# Antibody substitutions against a DNA repair methyltransferase

The target is methylated-DNA--protein-cysteine methyltransferase from Actinomycetota, possibly a single domain of it. The site spans helices and loops, combining the N-terminus, a hydrophobic patch around a tryptophan, and several arginines.

Target sequence: MAAITDEQVETVRALVASVPSGAVTTYGDIADAAGLPSPRIVAWIMRTDSSDLPWHRVIRASGRPAPHLATRQLERLRAEGVLARDGRIALAEYRHTF

Starting antibody Fv: VH: EVQLVQSGAEVKKPGASVKVSCKASGYTSTSYFIHWVRQAPGQGLEWIGGIITGVGVIVYRRKFQGRVTMTADTSTSTVYMELSSLRSEDTAVYYCARVGDHFALDVWGQGTLVTVSS VL: DVQVTQSPSSLSASVGDRVTITCRSSQSLKFPFGKTYLSWYLHKPGKAPQLLIYEASNRASGVPDRFSGSGSGTDFTLTISSLQPEDFATYYCMQYDDLPDTFGQGTKVEIK

Structure prediction before any mutation:
Amino acid sequence: MAAITDEQVETVRALVASVPSGAVTTYGDIADAAGLPSPRIVAWIMRTDSSDLPWHRVIRASGRPAPHLATRQLERLRAEGVLARDGRIALAEYRHTF
Amino acid sequence: EVQLVQSGAEVKKPGASVKVSCKASGYTSTSYFIHWVRQAPGQGLEWIGGIITGVGVIVYRRKFQGRVTMTADTSTSTVYMELSSLRSEDTAVYYCARVGDHFALDVWGQGTLVTVSS
Amino acid sequence: DVQVTQSPSSLSASVGDRVTITCRSSQSLKFPFGKTYLSWYLHKPGKAPQLLIYEASNRASGVPDRFSGSGSGTDFTLTISSLQPEDFATYYCMQYDDLPDTFGQGTKVEIK
Repeated sequence: MAAITDEQVETVRALVASVPSGAVTTYGDIADAAGLPSPRIVAWIMRTDSSDLPWHRVIRASGRPAPHLATRQLERLRAEGVLARDGRIALAEYRHTF
Repeated sequence: EVQLVQSGAEVKKPGASVKVSCKASGYTSTSYFIHWVRQAPGQGLEWIGGIITGVGVIVYRRKFQGRVTMTADTSTSTVYMELSSLRSEDTAVYYCARVGDHFALDVWGQGTLVTVSS
Repeated sequence: DVQVTQSPSSLSASVGDRVTITCRSSQSLKFPFGKTYLSWYLHKPGKAPQLLIYEASNRASGVPDRFSGSGSGTDFTLTISSLQPEDFATYYCMQYDDLPDTFGQGTKVEIK
């Protein structure tokens, strides 16, 4: 496994912070933009230190929230005008471009 | 080839702390993922948490939060797990394990028996 | 937390038998990241656990082809096509789809 650097961690945090209200991104989009080999690394970084970030705007490629955060995430997204249908967010409608 | 070598067995009294070491060899970088897993006598495997070394990324299972601390010394390629306020139910074999590129645990340390007895 | 439950908790078998162990997840593992993050481990007393299967169906390096994994969503299976003397052990599934990672309670495979 290639080394993960402090620069990459900072880049992930900056990318998450850049997602505006009313938009979402995916773990995969962040990984690609940060030059990381897997969206799972993004998920790890966000579980450690993301309370100061708009973590609710990061969703899975399926359009579904993380299972352990689903209610809280969907509530925050709804407050920002991002609506789910059957627990799924239409990425085509809300996806932020980096 | 990656190998993980753990510190030796420990006997502790209730209320004490234990710090188990896990020395990694065969890595070409200072950043690698280590999980800690334990097995109490007669019980199954239980995930404790994990650390990505070098970048301060750490996740603990909620059950252990407040009692467990994971640290790393990248200069010696060693990861530590410290468990405090020990109870008899903390008696277990403690394993460190490497997270592979596929994110499963593909290299395991030999285990460290921690016995907590009054 | 996502829980995984194994069945059976133990079984007795003879060398050469086909053995099937199941693992059921409390939530579907289908939709995170496009991969199915379920793994299987073999564990013998006094030894470190050994990875057998990752991503539900991929054999780890050096694992004999008599071991196979299958399943998706919530239901997963480890199959040993012809049990060998070294296969008497306890087997664990683990989901690593959502943190915290969680193990099944284990399935002990004993000699008949």

Antibody residues are marked HC (heavy chain) or LC (light chain), and numbering is sequential along each chain. All structures and outcomes here come from a predictive model, with no binding measured.

## LC phenylalanine 31 to aspartate

LC Phe31 only grazes target Arg60. Does a negative charge suit this spot?

Prediction: The mutant is a much poorer predicted binder, with no reliable pose. The ring may help shape CDR-L1.

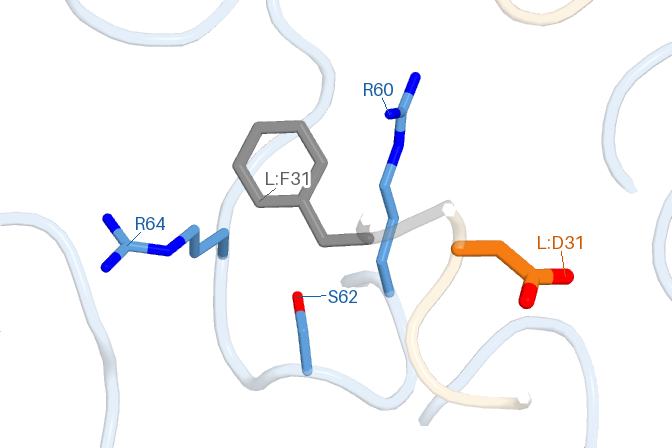
LC phenylalanine 31 (gray) to aspartate (orange), with target Arg60, Ser62 and Arg64 (blue). Only one of the repeated predictions is pictured each time, with dashes for its possible hydrogen bonds; the text counts only contacts that most of the models share.

## HC isoleucine 52 to methionine

HC Ile52 rests against target Ile4. Can a flexible hydrophobic residue stand in?

Prediction: Predicted affinity decreases sharply, and the docking becomes uncertain. Isoleucine's branched shape may matter.

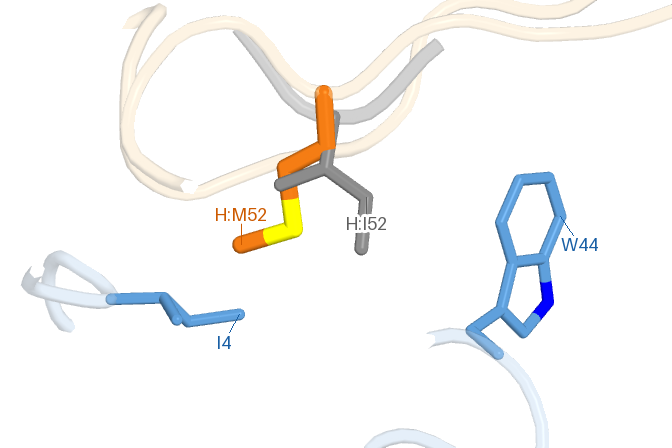
HC isoleucine 52 to methionine, with target Ile4 and Trp44.

## LC phenylalanine 33 to leucine

LC Phe33 has no consistent target contact. What does a smaller hydrophobic residue do?

Prediction: The predicted effect is strongly negative, with no dependable pose. The contacts don't explain why.

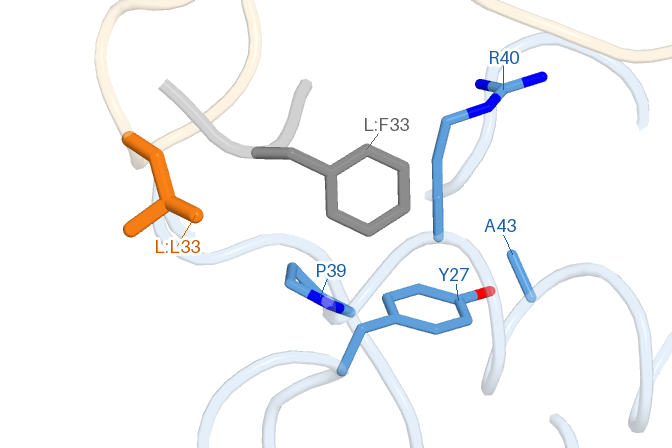
LC phenylalanine 33 to leucine, with target Pro39 and Arg40.

## HC phenylalanine 33 to valine, LC aspartate 98 to leucine

HC Phe33 touches target Met1 and Ile41, while LC Asp98 forms a salt bridge with target Arg60. Can aliphatic residues replace both?

Prediction: Predicted affinity decreases greatly, and the pose is unresolved. Lost packing, lost charge pairing or both could be responsible.

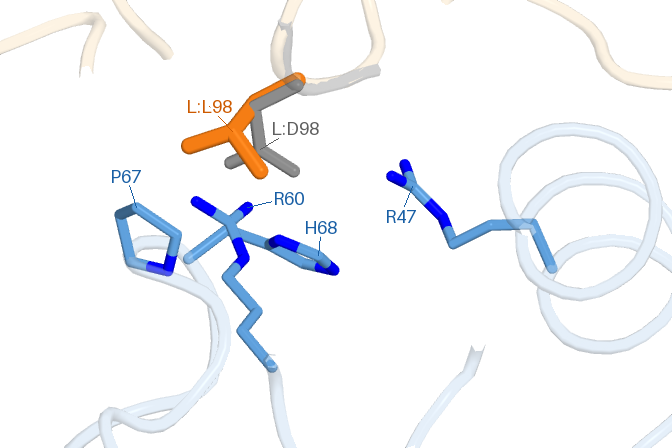
LC aspartate 98 to leucine, with target Arg47 and Arg60.

## HC isoleucine 52 to threonine, LC aspartate 97 to asparagine

HC Ile52 meets target Ile4, and LC Asp97 pairs with target Arg60. What happens with similar shapes but different chemistry?

Prediction: This is a far poorer predicted binder, without a clear placement. Reduced hydrophobic surface and the missing charge are both plausible causes.

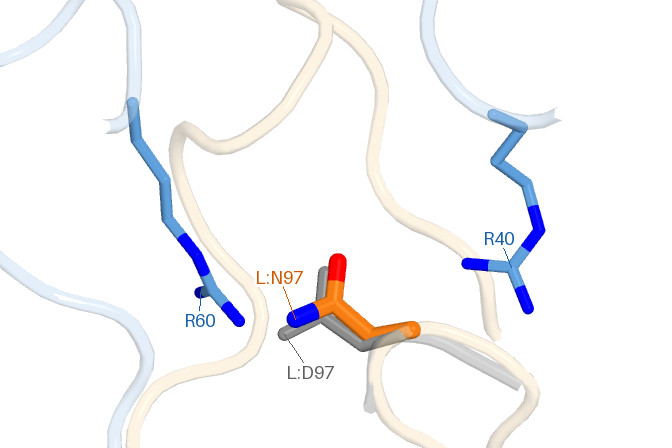
LC aspartate 97 to asparagine, with target Arg40 and Arg60.

## HC valine 55 to isoleucine

HC Val55 nestles against target Thr5, Asp6 and Val9. What does one more carbon do?

Prediction: Predicted affinity decreases, and the pose is uncertain. Space here may be tight.

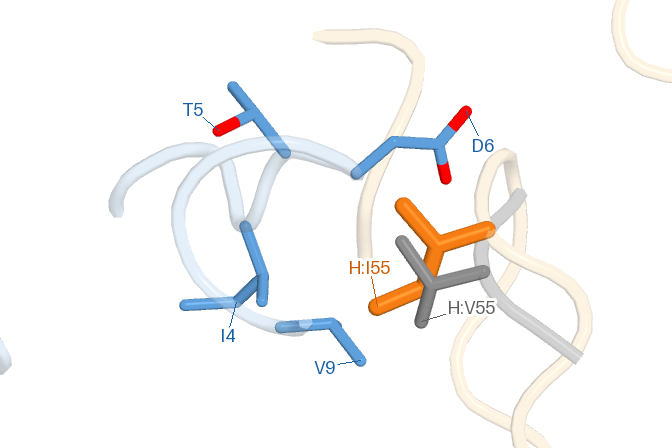
HC valine 55 to isoleucine, with target Thr5, Asp6 and Val9.

## HC serine 31 to methionine

HC Ser31 touches target Ala3 and hydrogen-bonds to the target's Ile4 backbone. How does a longer, nonpolar residue fare?

Prediction: The predicted effect is strongly negative, leaving no trustworthy pose. The starting interface may depend on that hydrogen bond.

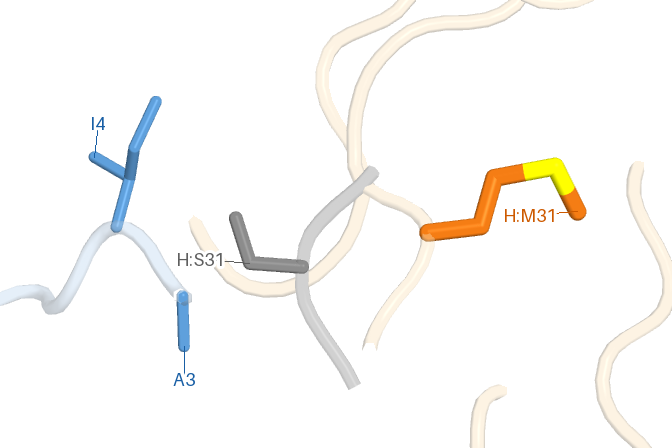
HC serine 31 to methionine, with target Ala3 and Ile4.

## HC phenylalanine 33 to tryptophan

HC Phe33 lies against target Met1 and Ile41. Does a larger ring suit them?

Prediction: Predicted affinity decreases steeply, and no clear arrangement emerges. The indole may be too bulky.

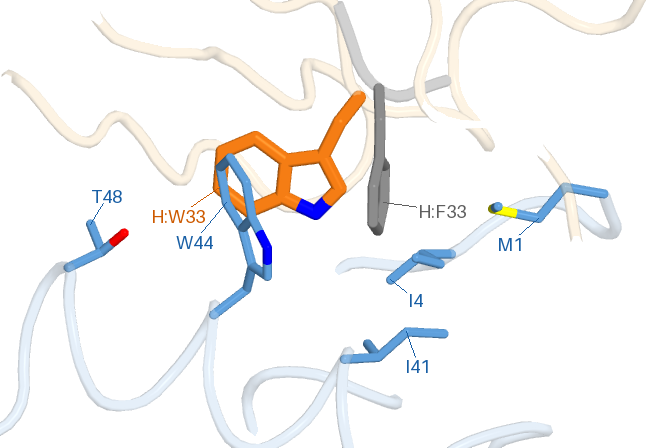
HC phenylalanine 33 to tryptophan, with target Met1, Ile41 and Trp44.

## HC valine 55 to isoleucine, LC phenylalanine 33 to tyrosine

HC Val55 contacts target Thr5, Asp6 and Val9, whereas LC Phe33 has no regular partner. What if both grow slightly?

Prediction: The mutant is a poorer predicted binder with an uncertain pose. This resembles the isoleucine substitution alone, so tyrosine offers no evident rescue.

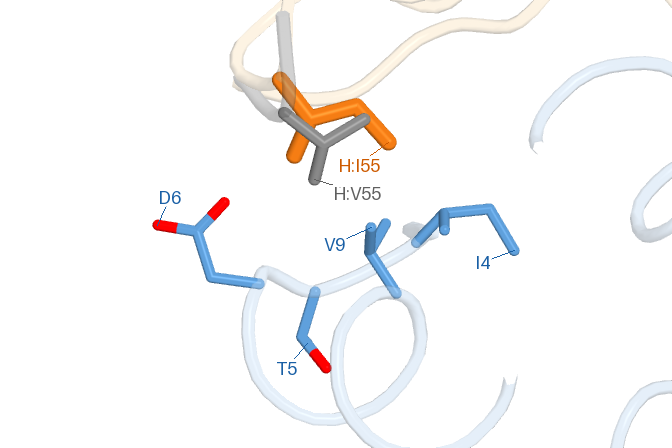
HC valine 55 to isoleucine, with target Ile4, Thr5, Asp6 and Val9.

## HC isoleucine 51 to lysine, LC aspartate 98 to leucine

HC Ile51 brushes target Trp44, and LC Asp98 pairs with target Arg60. How does a more positive antibody fare?

Prediction: Predicted affinity decreases sharply, with no reliable docking. Lysine may disturb the heavy chain's packing, or the lost salt bridge may be costly.

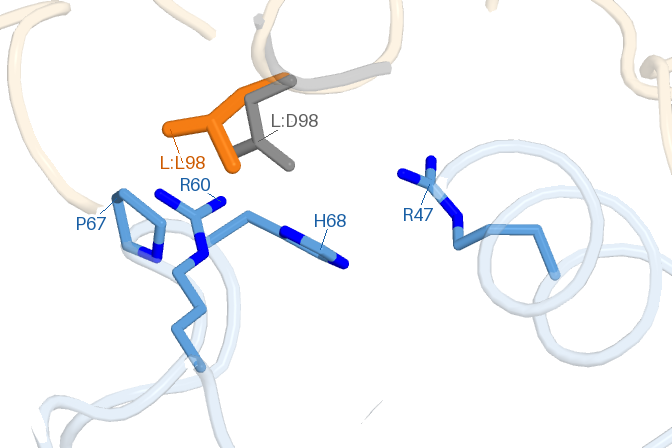
LC aspartate 98 to leucine, with target Arg60, Pro67 and His68.

## LC phenylalanine 33 to aspartate, LC tyrosine 37 to glycine

LC Phe33 lacks a stable contact, while LC Tyr37 leans on target Arg40. What follows from removing both rings?

Prediction: Predicted affinity increases, and both substitutions enter the best design so far. LC Asp33 touches target Pro39 and forms a salt bridge with target Arg40, which LC Gly37 hardly reaches. LC Phe31 now meets that arginine too, and HC Val57 gains target Thr48. Removing tyrosine may make room for the charge pair, but neither substitution is tested alone.

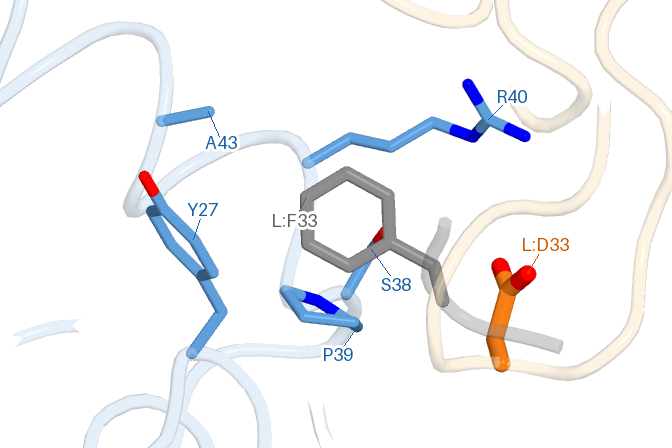
LC phenylalanine 33 to aspartate, with target Pro39 and Arg40.

## HC histidine 35 to isoleucine, HC valine 57 to tyrosine

Both residues contact target Trp44, and HC Val57 also meets target Ile45 and Thr48. How does this patch respond to reshaping?

Prediction: The predicted effect is strongly negative, and the pose is unresolved. Either substitution could spoil the fit around the tryptophan.

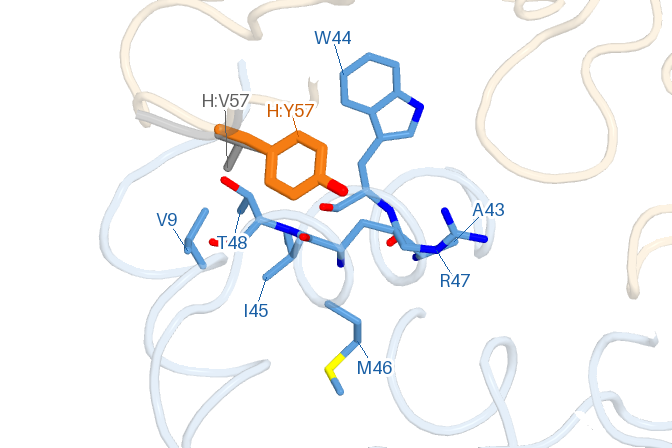
HC valine 57 to tyrosine, with target Trp44, Ile45 and Thr48.

## HC glycine 56 to asparagine

HC Gly56 just skims target Thr48. What does adding a side chain do?

Prediction: The mutant is a better predicted binder and becomes the best design so far. HC Asn56 has no lasting target contact, but LC Phe31 gains target Arg60 and LC Asp98 gains target Pro67. The benefit may be indirect, perhaps through loop shape.

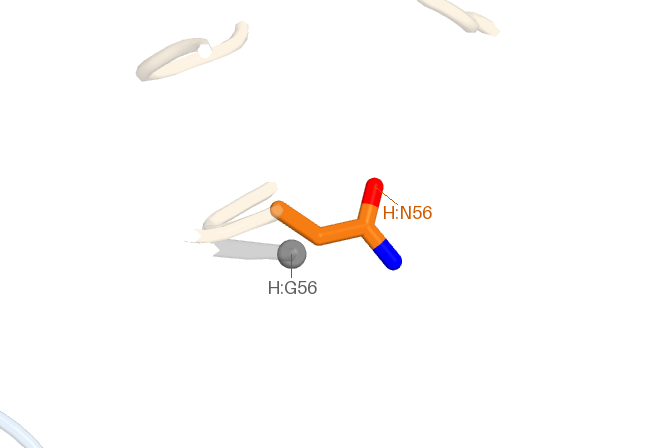
HC glycine 56 to asparagine, with no target residue near enough to draw.

## LC proline 32 to aspartate

LC Pro32 sits against target Arg60. What happens when an acid replaces its rigid ring?

Prediction: Predicted affinity increases greatly, and the substitution is kept. LC Asp32 hydrogen-bonds to the backbone of target Tyr27, Gly28 and Ala61, and also contacts target Pro39 and Arg60. Target Tyr27 and Gly28 begin a helix, where free backbone NH groups typically welcome a carboxylate. This apparently outweighs the loss of the salt bridge between LC Asp33 and target Arg40.

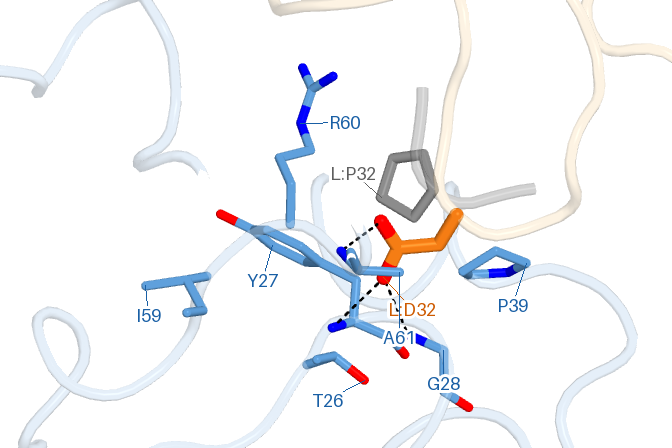
LC proline 32 to aspartate, with target Tyr27, Gly28, Arg60 and Ala61.

## HC aspartate 101 to serine

HC Asp101 touches target Met1 and hydrogen-bonds to its backbone. What does a shorter, neutral residue do?

Prediction: Predicted affinity is essentially unchanged, so aspartate stays. Serine scarcely reaches target Met1, suggesting that this terminal hydrogen bond contributes little.

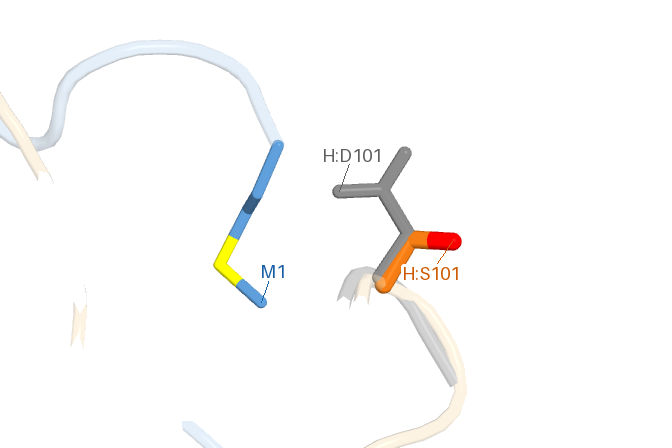
HC aspartate 101 to serine, with target Met1.

## HC serine 31 to phenylalanine

HC Ser31 still engages target Ala3 and Ile4. How does an aromatic ring fare here?

Prediction: The predicted effect is about neutral, and serine stays. Phenylalanine finds no consistent partner. Given methionine's earlier cost, the remodelled interface may now depend less on this position.

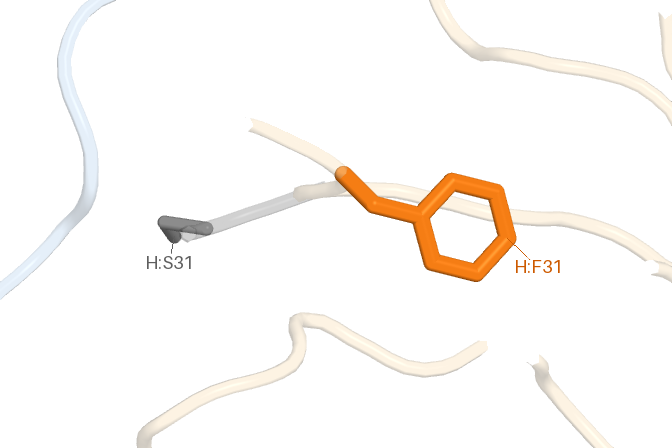
HC serine 31 to phenylalanine, with no target residue near enough to draw.

## LC leucine 99 to isoleucine

LC Leu99 contacts target Trp44 and Arg47, and its backbone hydrogen-bonds to the latter. Does the branch point matter?

Prediction: The mutant is a comparable predicted binder and is not kept. Isoleucine preserves those contacts, which probably explains the tie. It also reaches target Ala43, and LC Asp97 gains a salt bridge with target Arg40, without evident benefit.

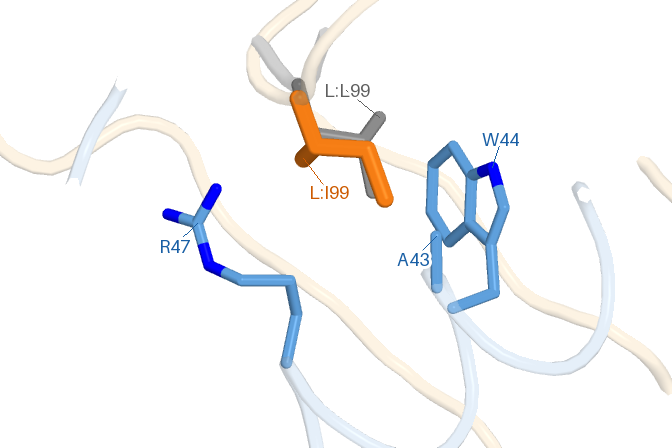
LC leucine 99 to isoleucine, with target Ala43, Trp44 and Arg47.

## HC threonine 30 to aspartate, HC phenylalanine 103 to methionine

HC Thr30 has no regular contact, while HC Phe103 covers target Met1, Ser38, Arg40 and Ile41. What do an acid and a flexible chain bring?

Prediction: Predicted affinity stays about level, and neither substitution is kept. HC Asp30 remains unengaged, and HC Met103 retains all but target Met1. Gains at HC Ile52 and LC Asp97 may offset contacts lost at LC Tyr96 and LC Asp98.

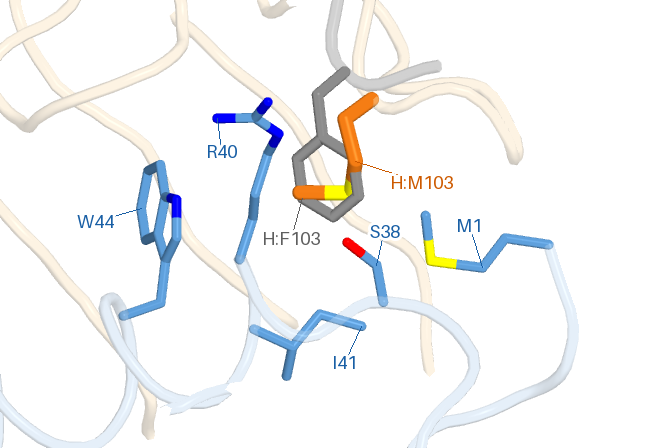
HC phenylalanine 103 to methionine, with target Ser38, Arg40 and Ile41.

## What this target wants from a binder

The best design overall, a far better predicted binder than the start, combines LC proline 32 to aspartate, LC phenylalanine 33 to aspartate, LC tyrosine 37 to glycine and HC glycine 56 to asparagine.

Final sequence: VH: EVQLVQSGAEVKKPGASVKVSCKASGYTSTSYFIHWVRQAPGQGLEWIGGIITGVNVIVYRRKFQGRVTMTADTSTSTVYMELSSLRSEDTAVYYCARVGDHFALDVWGQGTLVTVSS VL: DVQVTQSPSSLSASVGDRVTITCRSSQSLKFDDGKTGLSWYLHKPGKAPQLLIYEASNRASGVPDRFSGSGSGTDFTLTISSLQPEDFATYYCMQYDDLPDTFGQGTKVEIK

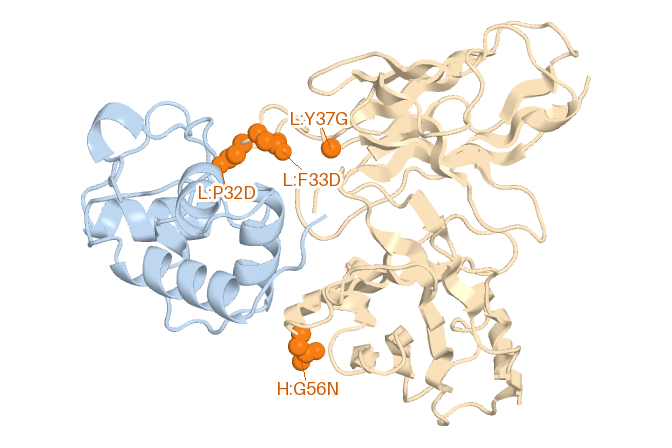
The final complex, with the target pale blue, the antibody pale orange and substituted side chains as orange spheres.

The predictions favor acidic light-chain loops: LC Asp32 against the target backbone at Tyr27, Gly28 and Ala61, and LC Asp97 and Asp98 beside target Arg60. They also favor LC Asp33 together with LC Gly37 near target Pro39 and Arg40, and asparagine at HC position 56.

Around target Ile41, Trp44 and the N-terminal segment, they favor closely fitted rings at HC Phe33 and His35, and branched hydrophobic residues at HC Ile52, Val55 and Val57. HC positions 101 and 103 and LC position 99 tolerate the alternatives tried.

The predictions argue against extra bulk at HC positions 33 and 55, and against methionine at HC position 52. Replacing HC His35 or Val57, or removing the charge of LC Asp97 or Asp98, also looks risky, though that evidence comes only from paired substitutions.